# Shaping a minibinder for acyl-homoserine-lactone synthase

Our target was acyl-homoserine-lactone synthase from Pseudomonadota: MALQINIAARREFQSRDLWEMHTLRAKVFQGRLGWEVPVLSGMEIDGYDALDPHYMMMREPGAGAKAGILRGCWRLLPTEGPYMLKDSFSQLLHGQPAPCDEHIWELSRFAIETGGSSHFGFSEITMESISAIIRYGHEHGIERYVTVTTTAIERLLRRAGVVTERLGPPLVIGIETAVALYVDIEPTCEVLFDRRLAS

Our starting point was an 89-residue minibinder: MKLTKAEYNFLMRTLVMLEVLGNLDGLSEKQKDIVFDIFDKVEYNEEPFSVIFKELLEAAKDYPDALKILKEGYEQYKAGLVSDYDKIN

A model of the two together, with the target as the first chain:
């Protein structure tokens, strides 16, 4: 059994897919991580979701007519428009200009949920998510991702083989030690997919 | 009169939620057109918040789930909880 991964613009998803994703984000960010994020009607939505971002959604395979359970998501925003590092966390730029480039996209809202009767473990879903987002970037001419995240997630990404570079030193924002990272697509492809990409 | 950042974020968040829930609950095409028209008004940013909010309340008056979303969302906005730009991933 393999996870089913769909990466597309928000307007290309069905409303049920979006509802499930926003519900999953609420469960993960407010319920599991204890973040003080606003949740309304069981959904976690912010202003960036109104900009027609891209999402990666990962599902277990379905059975017959039953759609598989949503287990993970990520949000992608172009750096040519509004995005979180530039418009919400600019202190993490440390005075440098925000990236604005068609080959650089921002990742945000990474969420994984393995509750109940999941056929997949957290580490497996995480690694499939990373592999998929890196492959997507390579296939679509993205040279780098940028992301605002925690130093804990930075360590997770590095252990997974993701090649990252800090834009500047971490800062405490709220209860988190936050950092802005570049993710270098081609170097990460070499670490994760070496022989597959050569074909 | 331009919308403030907080007013814009409240309206856009609410409209996105209504779009999602409305499509699941099988809104008529006429109802969807009304929501879309309000969405355009917010995006064009040519009308004041009080005008847009009154139109949104009127559009939702016969739909208890929509009114609940508006009421709860408005209380969160009044409490300063709508701006998610300060939250990290």
């Amino acid at each position: 059994m393999a996870l089913q991964i769909n990466i597309a613009a928000r307007r290309e998803f069905q409303s049920r897919d979006l509802w499930e994703m926003h519900t999953l984000r609420a469960k993960v960010f407010q319920g599991r991580l204890g973040w003080e994020v606003p949740v309304l009607s069981g959904m976690e939505i912010d202003g960036y979701d109104a900009l027609d971002p891209h999402y990666m959604m990962m599902r277990e395979p379905g059975a017959g007519a039953k759609a598989g359970i949503l287990r993970g998501c990520w949000r992608l925003l172009p750096t040519e428009g509004p995005y979180m590092l530039k418009d919400s966390f600019s202190q993490l730029l440390h005075g440098q200009p925000a990236p604005c480039d068609e080959h650089i996209w921002e990742l945000s809202r990474f969420a994984i949920e393995t509750g109940g009767s999941s056929h997949f473990g957290f580490s497996e879903i995480t690694m499939e998510s990373i592999s998929a987002i890196i492959r997507y970037g390579h296939e679509h001419g993205i040279e780098r991702y940028v992301t605002v995240t925690t130093t804990a997630i930075e360590r997770l990404l590095r252990r997974a083989g993701v090649v990252t570079e800090r834009l500047g030193p971490p800062l405490v924002i709220g209860i988190e030690t936050a950092v802005a990272l570049y993710v270098d697509i081609e170097p990460t492809c070499e670490v994760l997919f070496d022989r597959r990409l050569a074909s | 009169m331009k919308l403030t950042k907080a007013e814009y974020n409240f309206l856009m968040r609410t409209l996105v939620m209504l779009e999602v829930l409305g499509n699941l609950d099988g809104l008529s095409e006429k109802q969807k057109d009304i929501v879309f028209d309000i969405f355009d008004k917010v995006e064009y940013n040519e009308e004041p918040f009080s005008v847009i909010f009154k139109e949104l309340l009127e559009a939702a008056k016969d739909y208890p789930d929509a009114l609940k979303i508006l009421k709860e969302g408005y209380e969160q906005y009044k409490a300063g909880l709508v701006s998610d730009y300060d939250k990290i991933n």

Let's get our bearings. The binder's first helix lay across the target's loop from P38 to I45, reaching target residues A50, S15 and W19 on nearby helices. Its fourth helix met the same loop, and its tail extended toward the target's F89, R109 and V148.

All the structures and binding effects here were predicted computationally, not measured in a laboratory. A script chose the mutations, making each candidate from the best design so far, the current lead.

## 1. I88K

According to the prediction, I88K made the binder about as good as before at holding the target. This tail isoleucine had rested against the target's F89, V148 and A178, whereas lysine touched target S88. The contacts didn't explain why giving up hydrophobic packing cost so little. The starting design remained the current lead.

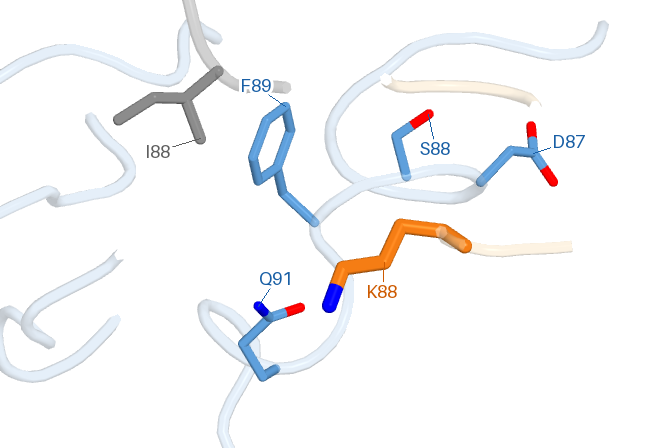
I88K near target D87, S88 and F89, with the old side chain gray, the new one orange and target residues blue. The close-ups each come from a single predicted structure, whose polar contacts are dashed; some don't hold up in repeat predictions, and the text doesn't count them.

## 2. M17Y

For predicted binding, M17Y was highly beneficial. Methionine, on the first helix, had nestled against the target's L40, M43 and I45. Tyrosine kept that packing and added hydrogen bonds to the backbone of those residues. A ring tipped with a hydroxyl plausibly suited a loop offering both greasy side chains and exposed backbone. This candidate became the current lead.

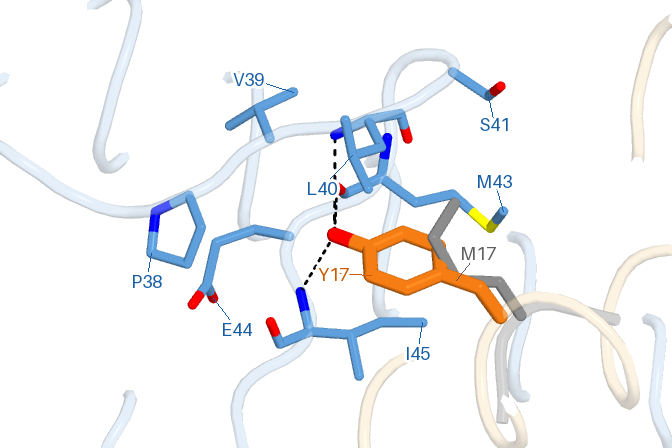
M17Y beside target L40, M43 and I45.

## 3. Y17H

Against the target, Y17H made for a worse predicted binder. Histidine preserved the packing but hydrogen-bonded only to target L40, losing the bonds to M43 and I45. The shorter side chain probably couldn't reach as far along the loop, so tyrosine stayed.

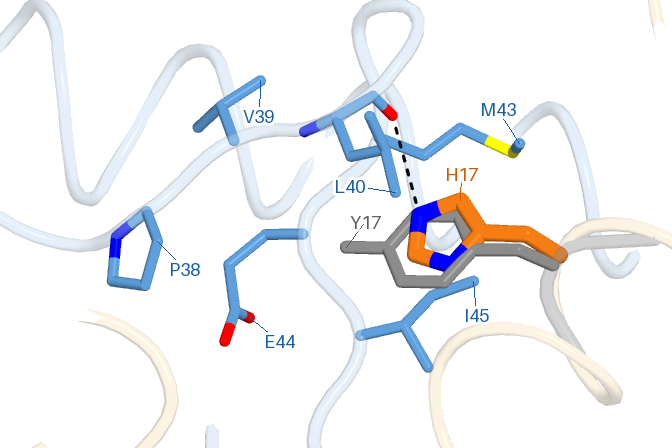
Y17H alongside target L40, M43 and I45.

## 4. Y17V, Y85R and N89L

For Y17V, Y85R and N89L together, computed binding was higher. Valine gave up tyrosine's hydrogen bonds, and binder position 85 only grazed the target before and after. At the tail's tip, however, an asparagine with no stable contact in the current lead became a leucine that lay against target F29 and R32, its backbone bonding to target R109.

That anchoring may have outweighed the loss, but the binder also shifted, and no single mutation could take the credit. All three were carried forward.

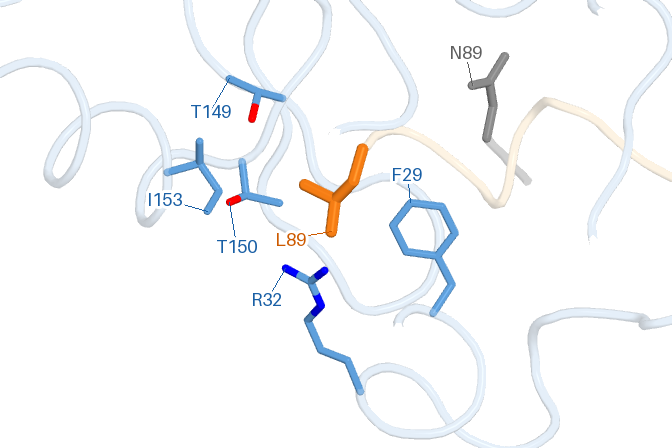
N89L near target F29 and R32, with the old binder superimposed on the new pose.

## 5. I69A and I88K

According to the prediction, I69A with I88K made the binder much worse at holding the target. On the fourth helix, alanine only brushed target L40, where isoleucine had packed. In the tail, lysine left the patch around target F89 and V148 as the pose shifted. It formed a salt bridge with target E44 but sat near the positive charge of target R109. Lost packing and repulsion may both have hurt, and neither mutation was kept.

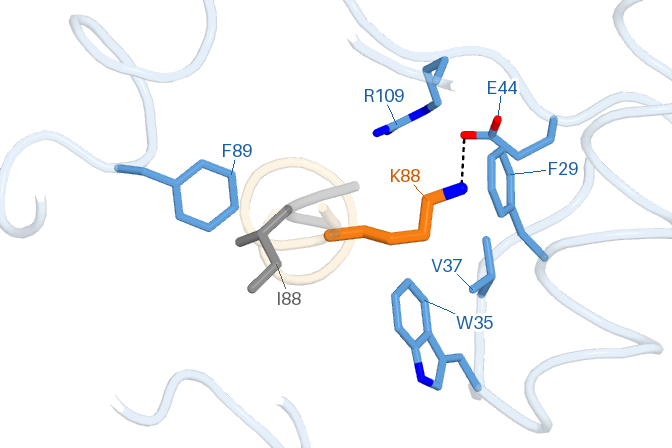
I88K among target W35, V37, E44 and R109, with the old binder superimposed on the new pose.

## 6. V17F and L89N

For modelled binding, V17F with L89N was very harmful. Phenylalanine extended the first helix's packing to target I45. At the tip, asparagine gained hydrogen bonds to target R109 and F110 but lost contact with target R32. Perhaps polar bonds were poor compensation for leucine's hydrophobic surface, though either mutation could have been responsible. The current lead stood.

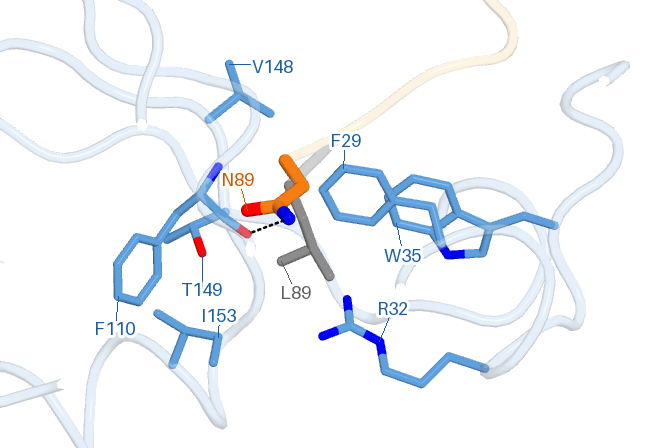
L89N near target F29, R32 and F110.

## 7. L21E and R85Y

L21E with R85Y made for a far worse binder in the prediction. On the first helix, glutamate retained leucine's contact with target M43 and added a hydrogen bond to target S41. In the tail, tyrosine settled against target G47, Y48 and S88, replacing a loosely engaged arginine. These gains didn't explain the result, although placing a charge against methionine may have been costly. The pair was discarded.

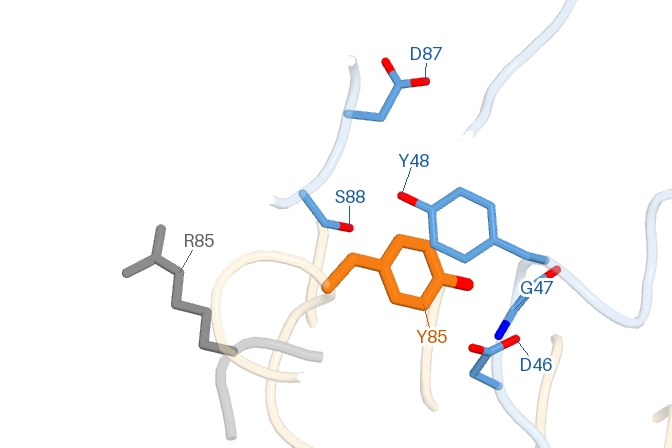
R85Y near target G47, Y48 and S88, with the old binder overlaid on the new pose.

## 8. T14A and R85Y

For T14A with R85Y, expected binding was much lower. Both positions, one in the first helix and one in the tail, merely skimmed the target before and after. Elsewhere, hydrogen bonds disappeared between binder R13 and target P38, and between binder K87 and target R109. The damage may therefore have been indirect. Neither mutation went forward.

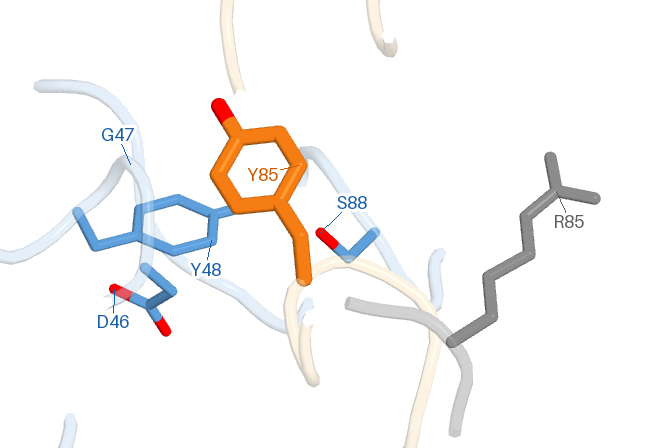
R85Y beside target D46, Y48 and S88, with the old binder overlaid on the new pose.

## 9. R13F and D86V

According to the prediction, R13F with D86V made the binder far worse at holding the target. The first-helix arginine had hydrogen-bonded to the backbone of target P38 and I45, which a phenylalanine side chain cannot do. The tail aspartate had only brushed target F89. This candidate couldn't be placed reliably, so blaming the lost bonds remained an inference. It was dropped.

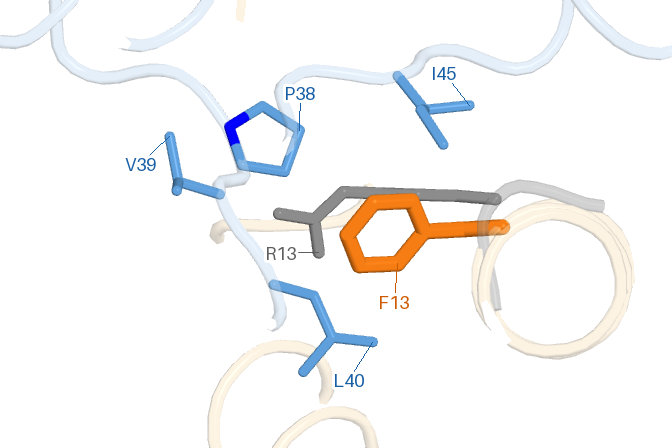
R13F with target P38, L40 and I45.

## 10. T14L and L21Y

For computed binding, T14L with L21Y was harmful. Leucine at binder position 14 hardly reached target L40, just like threonine. Farther along the helix, tyrosine traded leucine's packing against target M43 for a glancing contact with target S41. Binder V17 also lost touch with that methionine, suggesting that the bulky ring fitted poorly. The current lead was unchanged.

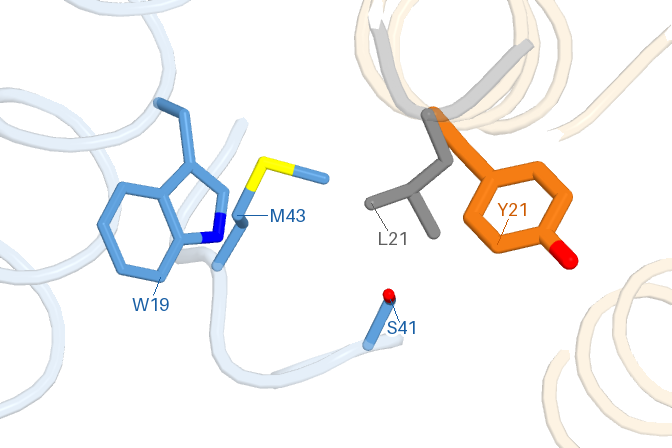
L21Y near target W19, S41 and M43.

## 11. V20E, G73F and D84K

V20E, G73F and D84K made for a much worse predicted binder. Binder V20 had sat against target W19 and M43, binder G73 had lain just within reach of target L40, and binder D84 had hydrogen-bonded to target S88. No dependable pose emerged. A charge on a hydrophobic patch, crowding at the fourth helix and a lost bond were all possible causes. None of the mutations was retained.

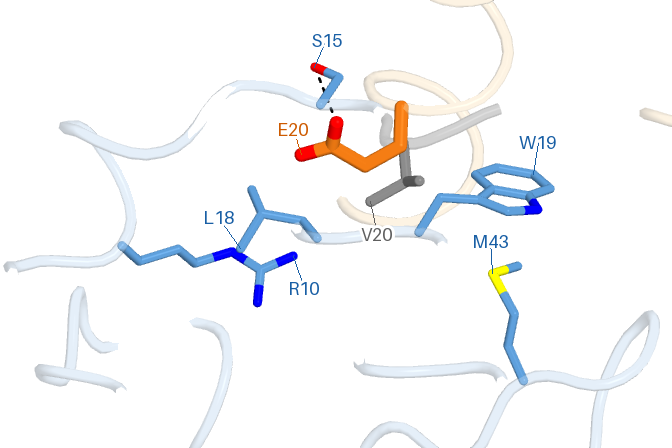
V20E with target S15, W19 and M43.

## 12. V17Y and D86S

For V17Y with D86S, predicted binding was much higher. Where valine had offered only packing, tyrosine restored the hydrogen bonds to the backbone of target L40, M43 and I45. In the tail, serine replaced a largely idle aspartate, hydrogen-bonding to target D46 and R109 and resting against target Y48. A small neutral hydroxyl could plausibly approach the acidic D46 where another negative charge could not.

The pose shifted too, and the two contributions couldn't be separated. This candidate became the current lead.

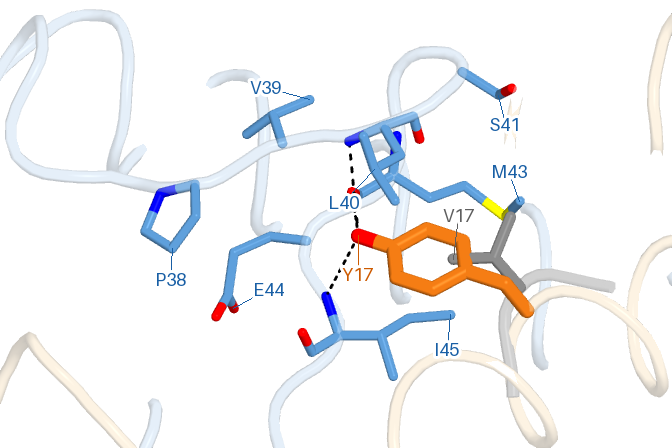
V17Y beside target L40, M43 and I45.

## 13. V16A

According to the prediction, V16A made the binder worse at holding the target. This first-helix valine had spanned target I45 and A50, while alanine reached only A50. A salt bridge appeared between binder E19 and target R10, but apparently didn't make up for the thinner packing. Valine stayed.

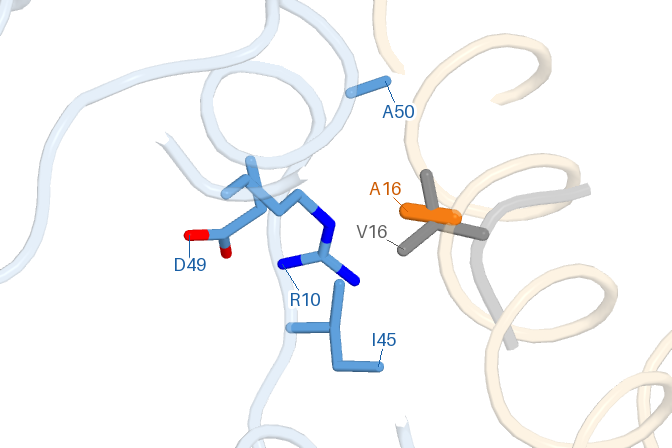
V16A near target R10, I45 and A50.

## 14. N23L and R85Y

For expected binding, N23L with R85Y was very harmful. The first-helix asparagine had hydrogen-bonded to target S15. The tail arginine had by now settled against target G47, Y48 and P82, with a backbone bond to G47. Neither replacement held a stable contact, and binder L24 lost target S15 and W19. Both ends of the interface seemed to loosen, and the pair was rejected.

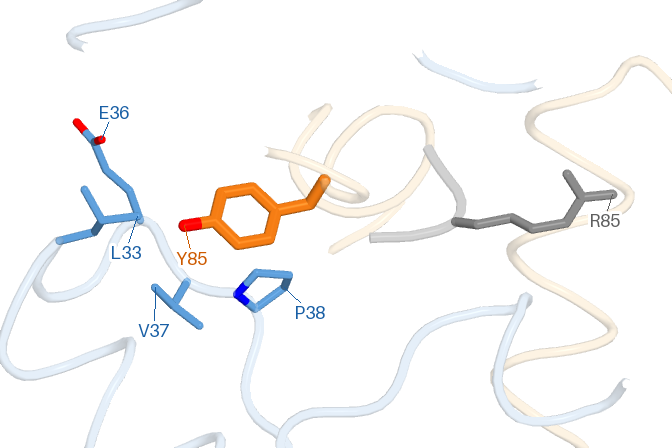
R85Y with target L33, E36, V37 and P38, the old binder overlaid on the new pose.

## 15. V16A, Y17L and L81F

V16A, Y17L and L81F made for a far worse binder in the model. No trustworthy placement emerged, so we had only the old contacts to go on. Alanine shortened a side chain that had touched target I45 and A50, and leucine lacked tyrosine's hydroxyl for bonding to the target loop. Binder L81, in the tail, had scarcely met target P38. The helix mutations seemed the likelier culprits, and all three were dropped.

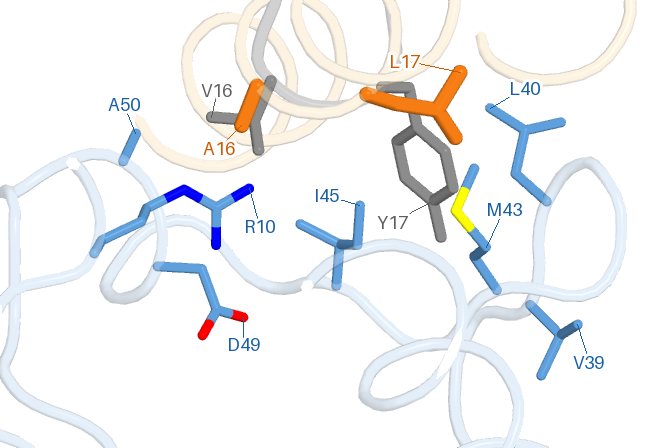
Y17L and V16A with target L40, M43, I45 and A50.

## 16. N23L, R85Y and L89N

For N23L, R85Y and L89N, modelled binding was much lower. Binder position 23 again lost target S15, and position 85 moved from around target G47 to target F89 as the pose changed. At the tip, asparagine held a backbone bond to target R109 but lost leucine's packing against target F89, V148, E176 and A178. Since the first two mutations had already fared badly together, the share due to L89N was unclear. The current lead stayed.

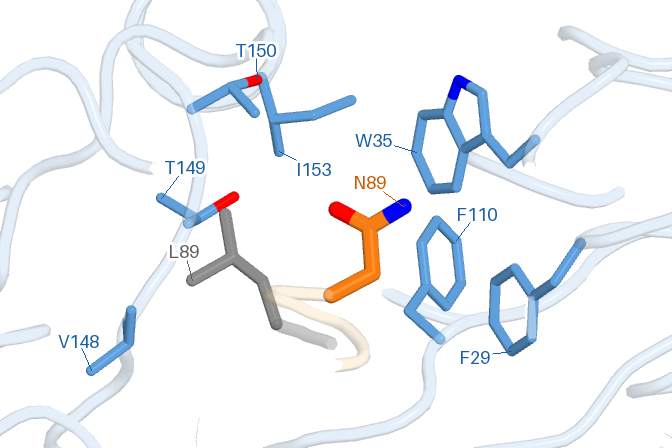
L89N near target F29, F110 and V148.

## 17. R13N, Y17V and G73V

According to the prediction, R13N, Y17V and G73V made the binder much worse at holding the target. Binder R13 and Y17 had both gripped the target loop's backbone. Asparagine offered less reach, valine offered no hydroxyl, and G73V added bulk near target L40. Weakening both anchors was a plausible cause, but there was no reliable pose to confirm it. The candidate was set aside.

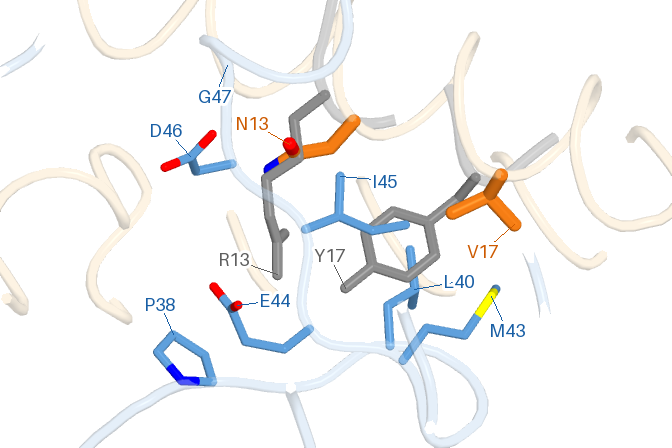
Y17V and R13N with target P38, L40, M43 and I45.

## 18. I88L

For predicted binding, I88L was very harmful. In the current lead, this tail isoleucine fitted among target F29, L33, V37 and R109, its backbone bonding to R109. Leucine kept only V37, and binder R13 and R85 lost hydrogen bonds as well. The two side chains differ only in branching, so shape seemed to matter beyond hydrophobicity. Isoleucine stayed.

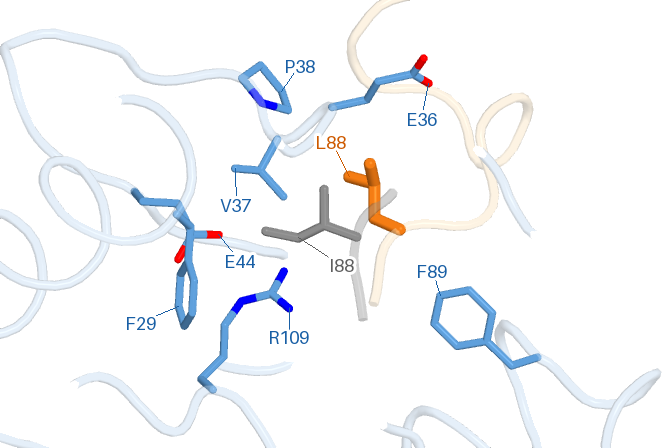
I88L among target F29, V37 and R109.

## The overall best design

Candidate 12 came out on top: MKLTKAEYNFLMRTLVYLEVLGNLDGLSEKQKDIVFDIFDKVEYNEEPFSVIFKELLEAAKDYPDALKILKEGYEQYKAGLVSDRSKIL

It carried M17Y, Y85R, D86S and N89L. Its interface was confidently modelled, and its predicted binding was far better than the starting design's.

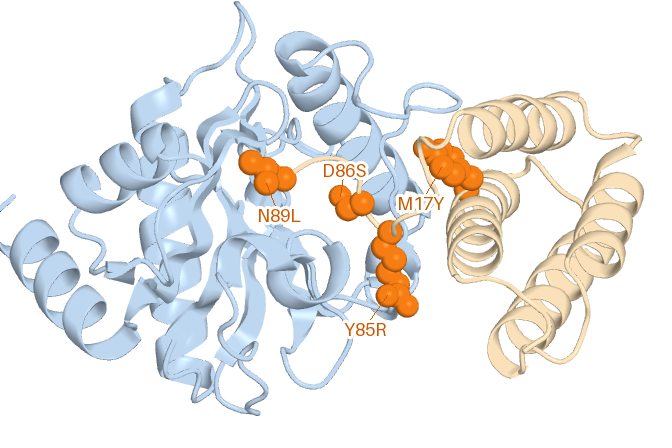
The whole final complex, with the target pale blue, the binder pale orange and side chains that differ from the start as orange spheres.

## What the predictions favored

So what did this target want? On the binder's first helix, the predictions favored tyrosine at 17, combining packing with hydrogen bonds to the target loop's backbone, and valine over alanine at 16. Single mutations supported both. Combined mutations more tentatively supported arginine at 13 for that same backbone, a compact hydrophobic residue at 20 for target W19 and M43, and asparagine at 23 for target S15.

In the binder's tail, they favored arginine at 85, a small hydroxyl at 86, isoleucine at 88 and leucine at 89. Only position 88 was tested alone, and its tolerance seemed to depend on how the tail sat.

The predictions argued against shortening binder residues 16 or 17, or reshaping 88 once it was snugly packed. With less certainty, they argued against tyrosine at 85 in the reworked tail, added bulk at 21 or 73, and charges facing the target's hydrophobic patches.